# Side-chain replacements in a minibinder against a ribbon-helix-helix protein

Target, a ribbon-helix-helix domain-containing protein from Bacillota: MKKVVKVKAPKEVAEAYKMIKKKIDYPVLLQDKWAFEDFLQLKEKIDIMLTIESFSAPGYIKRDDSITVYVEEALLDQLKERAEELGVKRNTIMIQAIKNYCTYHGKEIGIKFDWSF

Starting minibinder: SNGSSGETIIVELKNGKVTKKELRKAIKKVAKVNPKMMKKYAKQFEKLLDKPSGLKHALDLLKYIGNVEVRS

Predicted starting complex, target first:
Amino acid sequence: MKKVVKVKAPKEVAEAYKMIKKKIDYPVLLQDKWAFEDFLQLKEKIDIMLTIESFSAPGYIKRDDSITVYVEEALLDQLKERAEELGVKRNTIMIQAIKNYCTYHGKEIGIKFDWSF
Amino acid sequence: SNGSSGETIIVELKNGKVTKKELRKAIKKVAKVNPKMMKKYAKQFEKLLDKPSGLKHALDLLKYIGNVEVRS
Repeated sequence: MKKVVKVKAPKEVAEAYKMIKKKIDYPVLLQDKWAFEDFLQLKEKIDIMLTIESFSAPGYIKRDDSITVYVEEALLDQLKERAEELGVKRNTIMIQAIKNYCTYHGKEIGIKFDWSF
Repeated sequence: SNGSSGETIIVELKNGKVTKKELRKAIKKVAKVNPKMMKKYAKQFEKLLDKPSGLKHALDLLKYIGNVEVRS
């Protein structure tokens, strides 16, 4: 069963995903699936840049926007399990997965995102 | 069977993996039943088929535009 999920995310990630979805000629709903599946395949090396989840901690990146995704409940369960393994919230790895997806497909269409983090 | 009203297009796995040959056969069959959507995504299919890692995504795209099932 597909779920509608709002991912609180930094504005620069939300704007990048909106741009990539518009410019890449794949079905929008497959892109949500592929972004998360591609992340889950990174079993040996996972760089998560938003590990600071406390609003008051130094280096915290504000999650001042939201991204709406449509994903199967089973995929959400896998993301939750992976987040627990990594010691972070599911929202955090969903942001990272989307950021990685934007970086990868941006290269294919000549767009380089200058991420602040 | 599952009571589908349309013809089901079968993609057979080889050693548990989807192959480029099986995908090209399925693409031709889907093109006959849904030529508009196949034409819309033709360039994307060629990009996906050029990469071993893209074959699974090509299968996902086929399932999106056609009545496609996987058989091992």

All structures and binding changes here were computed from modelled interfaces, not measured.

## Helices 2 and 3 of the binder

The first candidate changed the binder's D to M at position 60, in helix 3. D60 had formed a salt bridge with target K33 and hydrogen-bonded to W34 while resting against it. The predicted consequence was much weaker binding than the starting design, our initial reference. No reliable complex emerged. Methionine can reproduce neither polar interaction, which probably outweighed removing a negative charge near target E37.

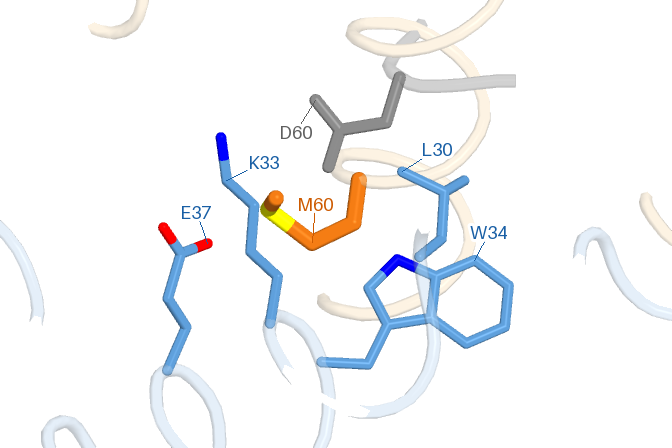
D to M at position 60 near target L30, K33, W34 and E37, with the old side chain gray, the new one orange and target residues blue. Here and below, any dashes link polar atoms that lie close in one sampled model; the text counts only contacts that most of the models share.

Next came Q to H at position 44, in helix 2, with Y to F at position 64. Q44 had rested against target D25 and Y26, and Y64 against P27 and L30. I'd call the pair a predicted winner, and it became the reference. H44 kept the Y26 contact and hydrogen-bonded to the backbone of target I24 and D25, while F64 kept tyrosine's partners. The new bonds were a plausible cause, though this candidate could not separate the replacements.

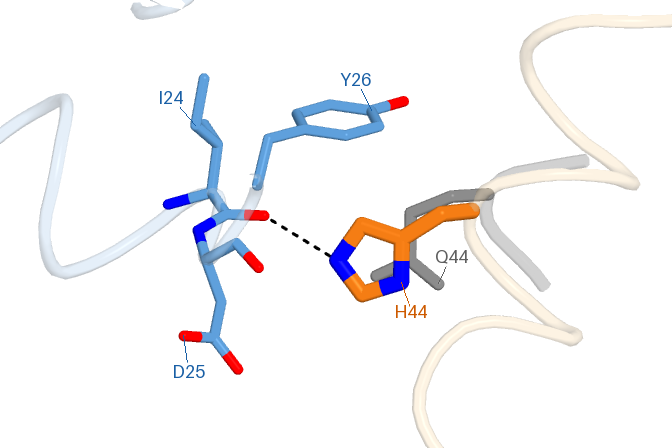
Q to H at position 44, beside target I24, D25 and Y26.

The binder then took L to Y at position 48 and D to Q at position 60. L48 had touched target Y26, and D60 had engaged L30, K33 and W34. The computed outcome was a steep decline, with no trustworthy placement on the target. Either the added bulk or the missing charge could have been responsible.

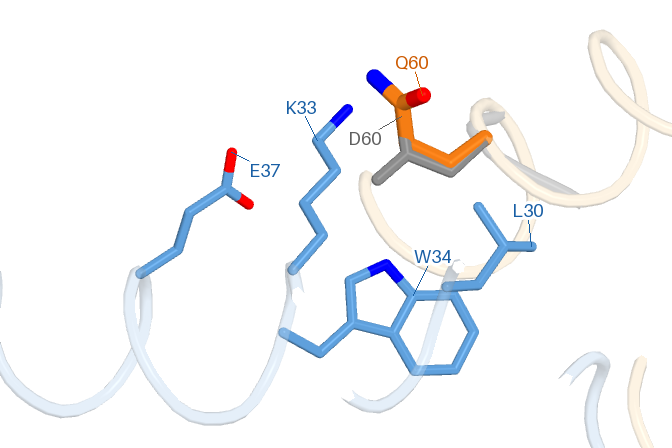
D to Q at position 60, overlaid on the reference pose with target L30, K33, W34 and E37.

K to V at position 56 replaced a lysine that paired with target E37 but also sat near the positive K33. With this replacement, predicted affinity fell sharply. Valine only grazed E37. Binder H44 also lost its bond to target I24, and binder L48 and L61 lost contact with Y26, suggesting that the salt bridge helped seat the whole interface.

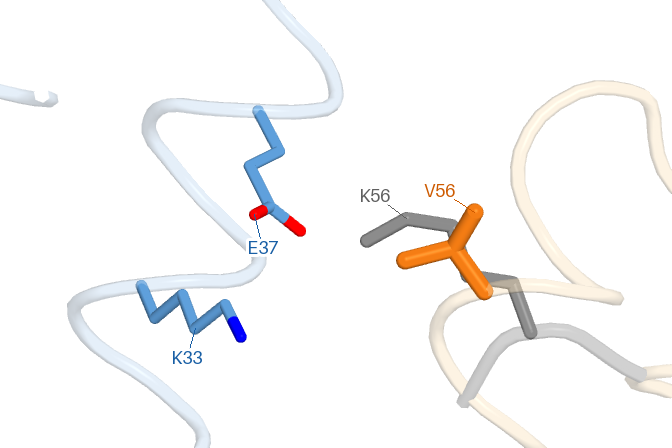
K to V at position 56, near target K33 and E37.

L to Y at position 48 was then tried alone, replacing the leucine against target Y26. The model had it binding far worse, and could not settle on a bound arrangement. This replacement was therefore damaging even with D60 intact, perhaps because the space beside Y26 could not accommodate a large ring.

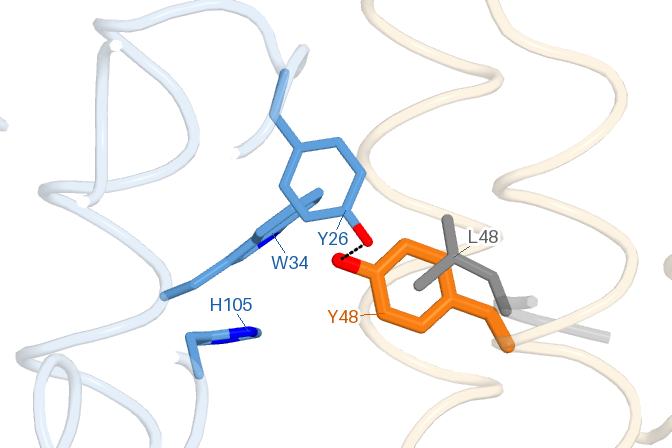
L to Y at position 48, with target Y26, W34 and H105.

Another candidate combined D to A at position 60 with F to R at position 64. The aspartate had bonded to target K33 and W34, and the phenylalanine had covered P27 and L30. The expected consequence was greatly weakened binding, without a credible complex. Alanine removed the polar bonds and arginine brought charge to a nonpolar patch, so both were suspects.

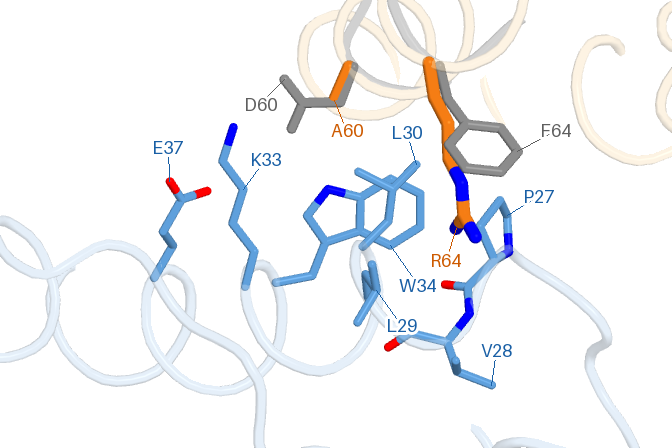
D to A at position 60 and F to R at position 64, overlaid on the reference pose near target P27, L30, K33 and W34.

L to Q at position 61 altered a residue nestled against target Y26, P27 and L30. I'd call it a heavy loser in the predictions. The binder had no dependable docking position, probably because a polar amide is costly to bury among those largely nonpolar side chains.

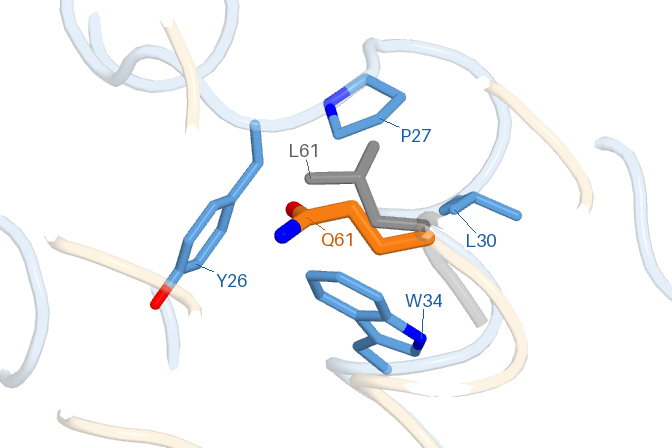
L to Q at position 61, with target Y26, P27, L30 and W34.

Y to S at position 41 was paired with D to Q at position 60. Y41 had leaned on target P27, while D60 held K33 and W34. The modelled result was a large decline, and the bound geometry was uncertain. Since changing D60 had already been costly alone, this said little about Y41.

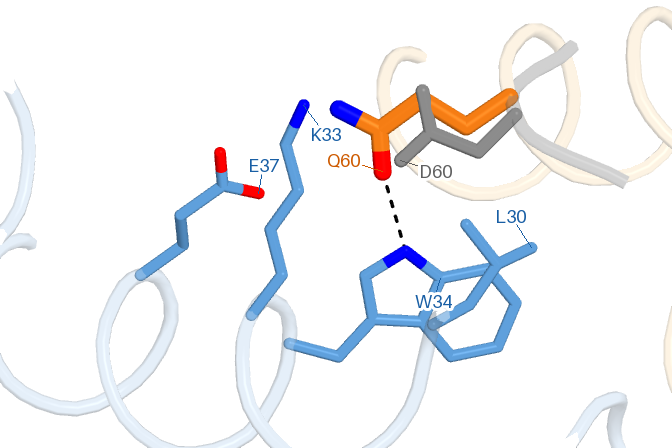
D to Q at position 60, near target L30, K33, W34 and E37.

## The connecting loop and helix 3

G to T at position 54 changed a binder loop residue with no steady target contact. Here predicted affinity climbed, and the candidate became the reference. Threonine made no lasting contact either, so the contacts did not explain the gain. It may have restricted a flexible loop, but that is a guess.

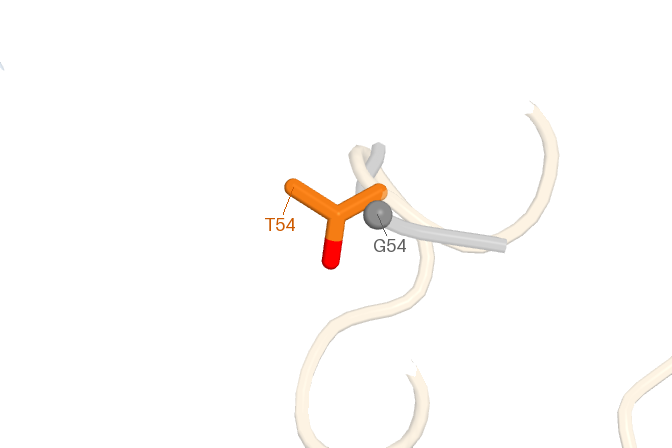
G to T at position 54, with no target residue close enough to be drawn.

F to Y at position 64 restored the original ring over target P27 and L30. The candidate was predicted to bind about the same, so F64 stayed. Tyrosine touched the same residues, and its hydroxyl apparently mattered little. That pointed to H44 as the likelier source of the earlier paired gain.

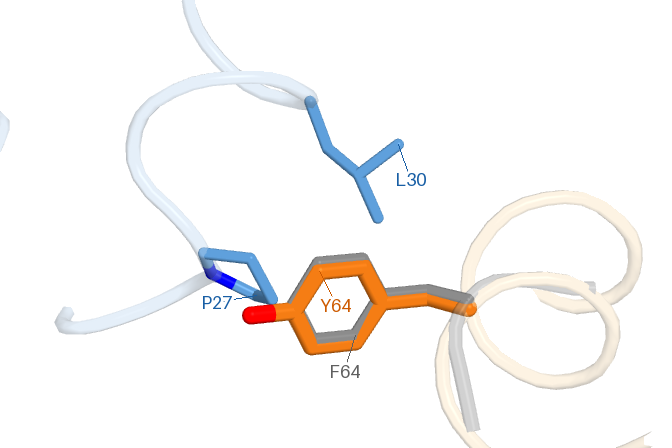
F to Y at position 64, against target P27 and L30.

H to K at position 57 replaced a histidine that lay against target W34 and hydrogen-bonded to D38. The computed consequence was stronger binding, and K57 joined H44, T54 and F64 in the reference. Lysine kept the W34 contact and formed a salt bridge with D38. It likely suited the site because its hydrocarbon stem can lie along a ring while its charged tip reaches a carboxylate.

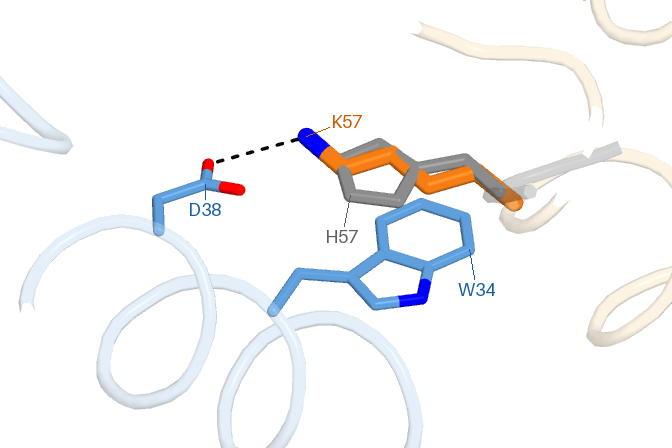
H to K at position 57, beside target W34 and D38.

## Contacts around target Y26 and W34

H to Y at position 44 came with K to N at position 51. H44 had bonded to the target backbone at I24 and D25, and K51 to target Y104. I'd call this combination a big predicted loser. Y44 touched D25 and Y26 and hydrogen-bonded to D25, but the I24 bond was gone. N51 found no steady partner, and binder L61 lost Y26. Either replacement might have unsettled the fit.

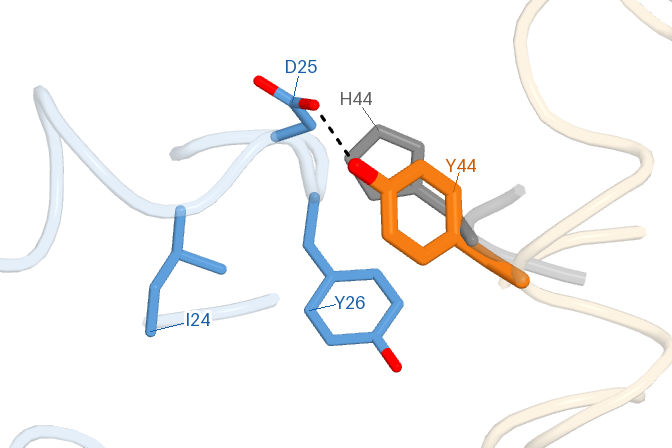
H to Y at position 44, near target I24, D25 and Y26.

H to F at position 44, alone, again replaced the residue that touched target Y26 and bonded to the neighbouring backbone. The predicted outcome was a major decline. F44 rested on D25 and Y26, but its ring cannot make those hydrogen bonds. Binder K51 also lost target Y104, and binder L61 lost Y26. Histidine's value seemed to lie in its ring nitrogens more than its aromatic face.

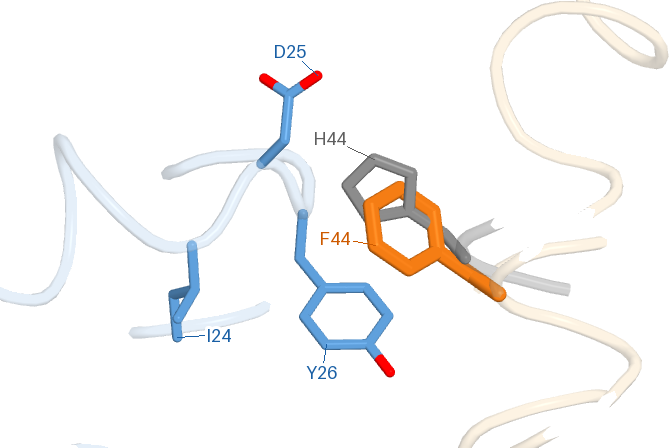
H to F at position 44, with target I24, D25 and Y26.

K to L at position 57 replaced the lysine spanning target W34 and D38. Modelled affinity dropped steeply, and no convincing complex formed. Leucine could in principle cover tryptophan, but unlike histidine or lysine it offered nothing to D38.

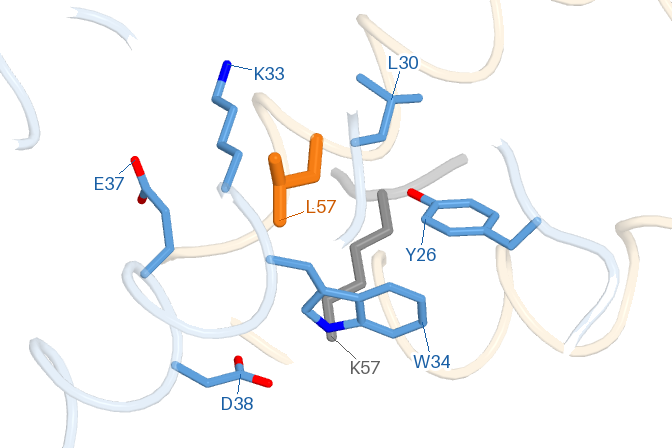
K to L at position 57, among target residues including W34 and D38.

L to I at position 48 rearranged the side chain touching target Y26 without changing its size. It was predicted to bind worse, though less drastically than tyrosine had. I48 still touched Y26, but a salt bridge between binder K47 and target E108 disappeared. Branching nearer the backbone may have shifted helix 2, and both replacements here suggested that shape mattered.

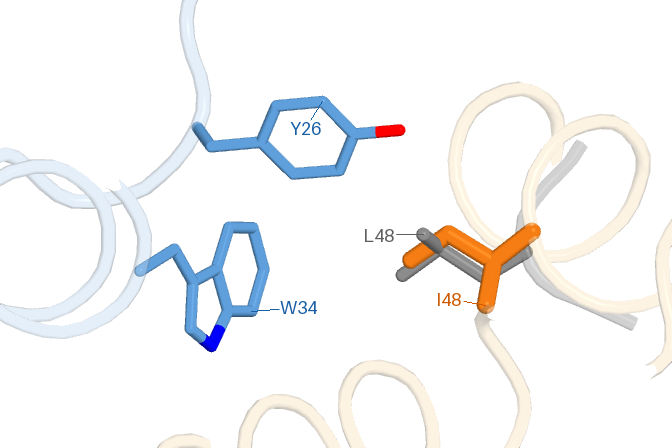
L to I at position 48, near target Y26 and W34.

K to R at position 51 was combined with L to P at position 61. K51 had hydrogen-bonded to target Y104, and L61 had contacted Y26, P27 and L30. The predicted consequence was much weaker binding, with the binder's placement unresolved. Proline tends to disrupt helices, making it my main suspect, but arginine's effect was not isolated.

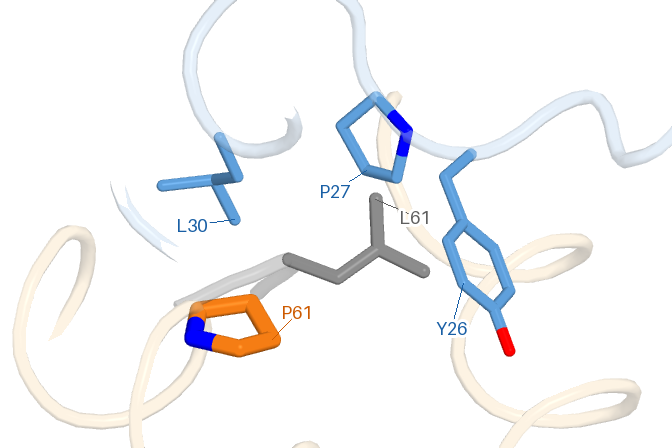
L to P at position 61, with target Y26, P27 and L30.

K to I at position 57 put a branched side chain where lysine had met target W34 and D38. I'd call it a severe loser by the model, which gave no reliable binding geometry. Together with leucine, it suggested that this position needed a polar partner for D38.

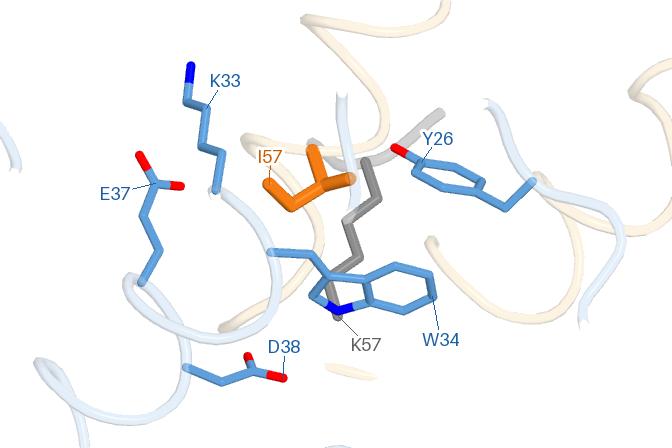
K to I at position 57, among target residues including W34 and D38.

L to F at position 61 enlarged the residue against target Y26, P27 and L30. The computed outcome was a decline, milder than with glutamine. F61 kept those partners, and binder F64 gained contact with target L29, but binder K56 lost its salt bridge to E37. The ring probably suited the nonpolar surface while nudging helix 3 out of position.

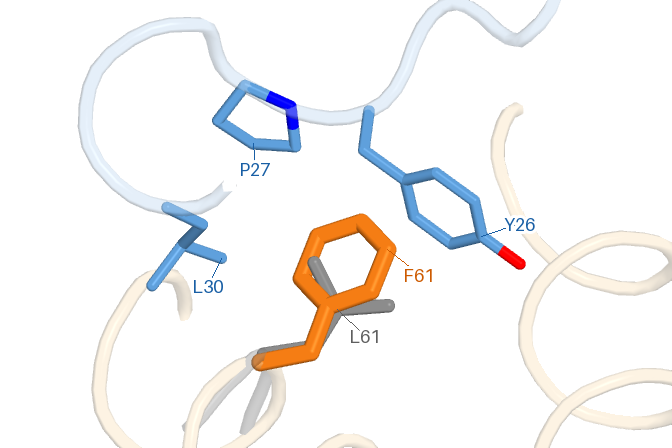
L to F at position 61, against target Y26, P27 and L30.

H to R at position 44 was joined with D to Q at position 60. H44 had held the target backbone at I24 and D25, and D60 had bonded to K33 and W34. With both in place, expected affinity fell a long way. R44 formed a salt bridge with D25, and Q60 hydrogen-bonded to W34 and E37. However, the backbone bonds and the K33 bridge were gone, as were the links from binder K51 to Y104 and binder K56 to E37. The new interactions apparently could not compensate, though the blame could not be divided.

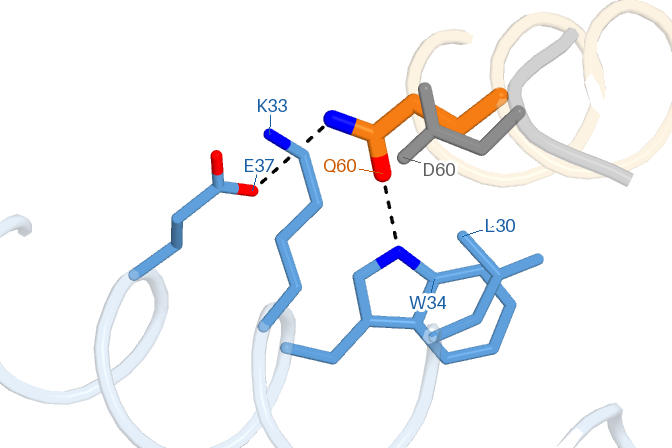
D to Q at position 60, beside target L30, K33, W34 and E37.

## The interface as a whole

The best design carried Q to H at position 44, G to T at position 54, H to K at position 57 and Y to F at position 64. It was predicted to bind far better than the start, with a confidently modelled interface.

Final sequence: SNGSSGETIIVELKNGKVTKKELRKAIKKVAKVNPKMMKKYAKHFEKLLDKPSTLKKALDLLKFIGNVEVRS

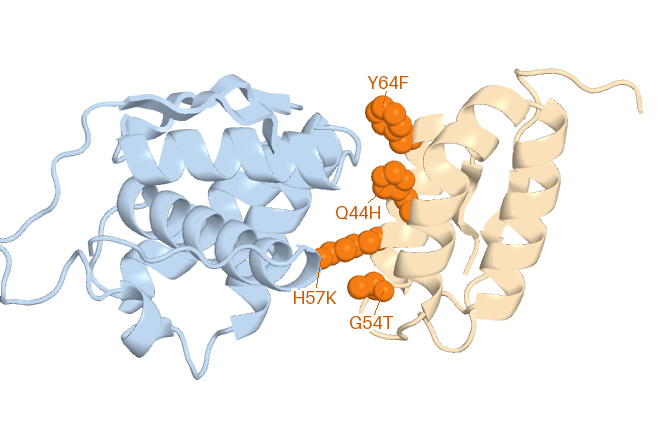
The final complex, with the target pale blue, the binder pale orange and side chains that differ from the start as orange spheres.

The predictions favored close-fitting nonpolar side chains over target Y26, P27 and L30: leucine at binder positions 48 and 61, and phenylalanine or tyrosine at 64. Beside that patch, they favored histidine at 44 for bonding to the target backbone at I24 and D25.

Along the target helix carrying W34, they favored complementary charges, with binder D60 facing K33, K56 facing E37 and K57 facing D38. Threonine was preferred to glycine at 54 despite making no steady contact. Binder Y41, K47 and K51 also touched the target, but none was tested alone.

The changes to avoid, according to the predictions, were nonpolar replacements at 44, 56, 57 or 60, larger rings at 48 or 61, isoleucine at 48 and glutamine at 61.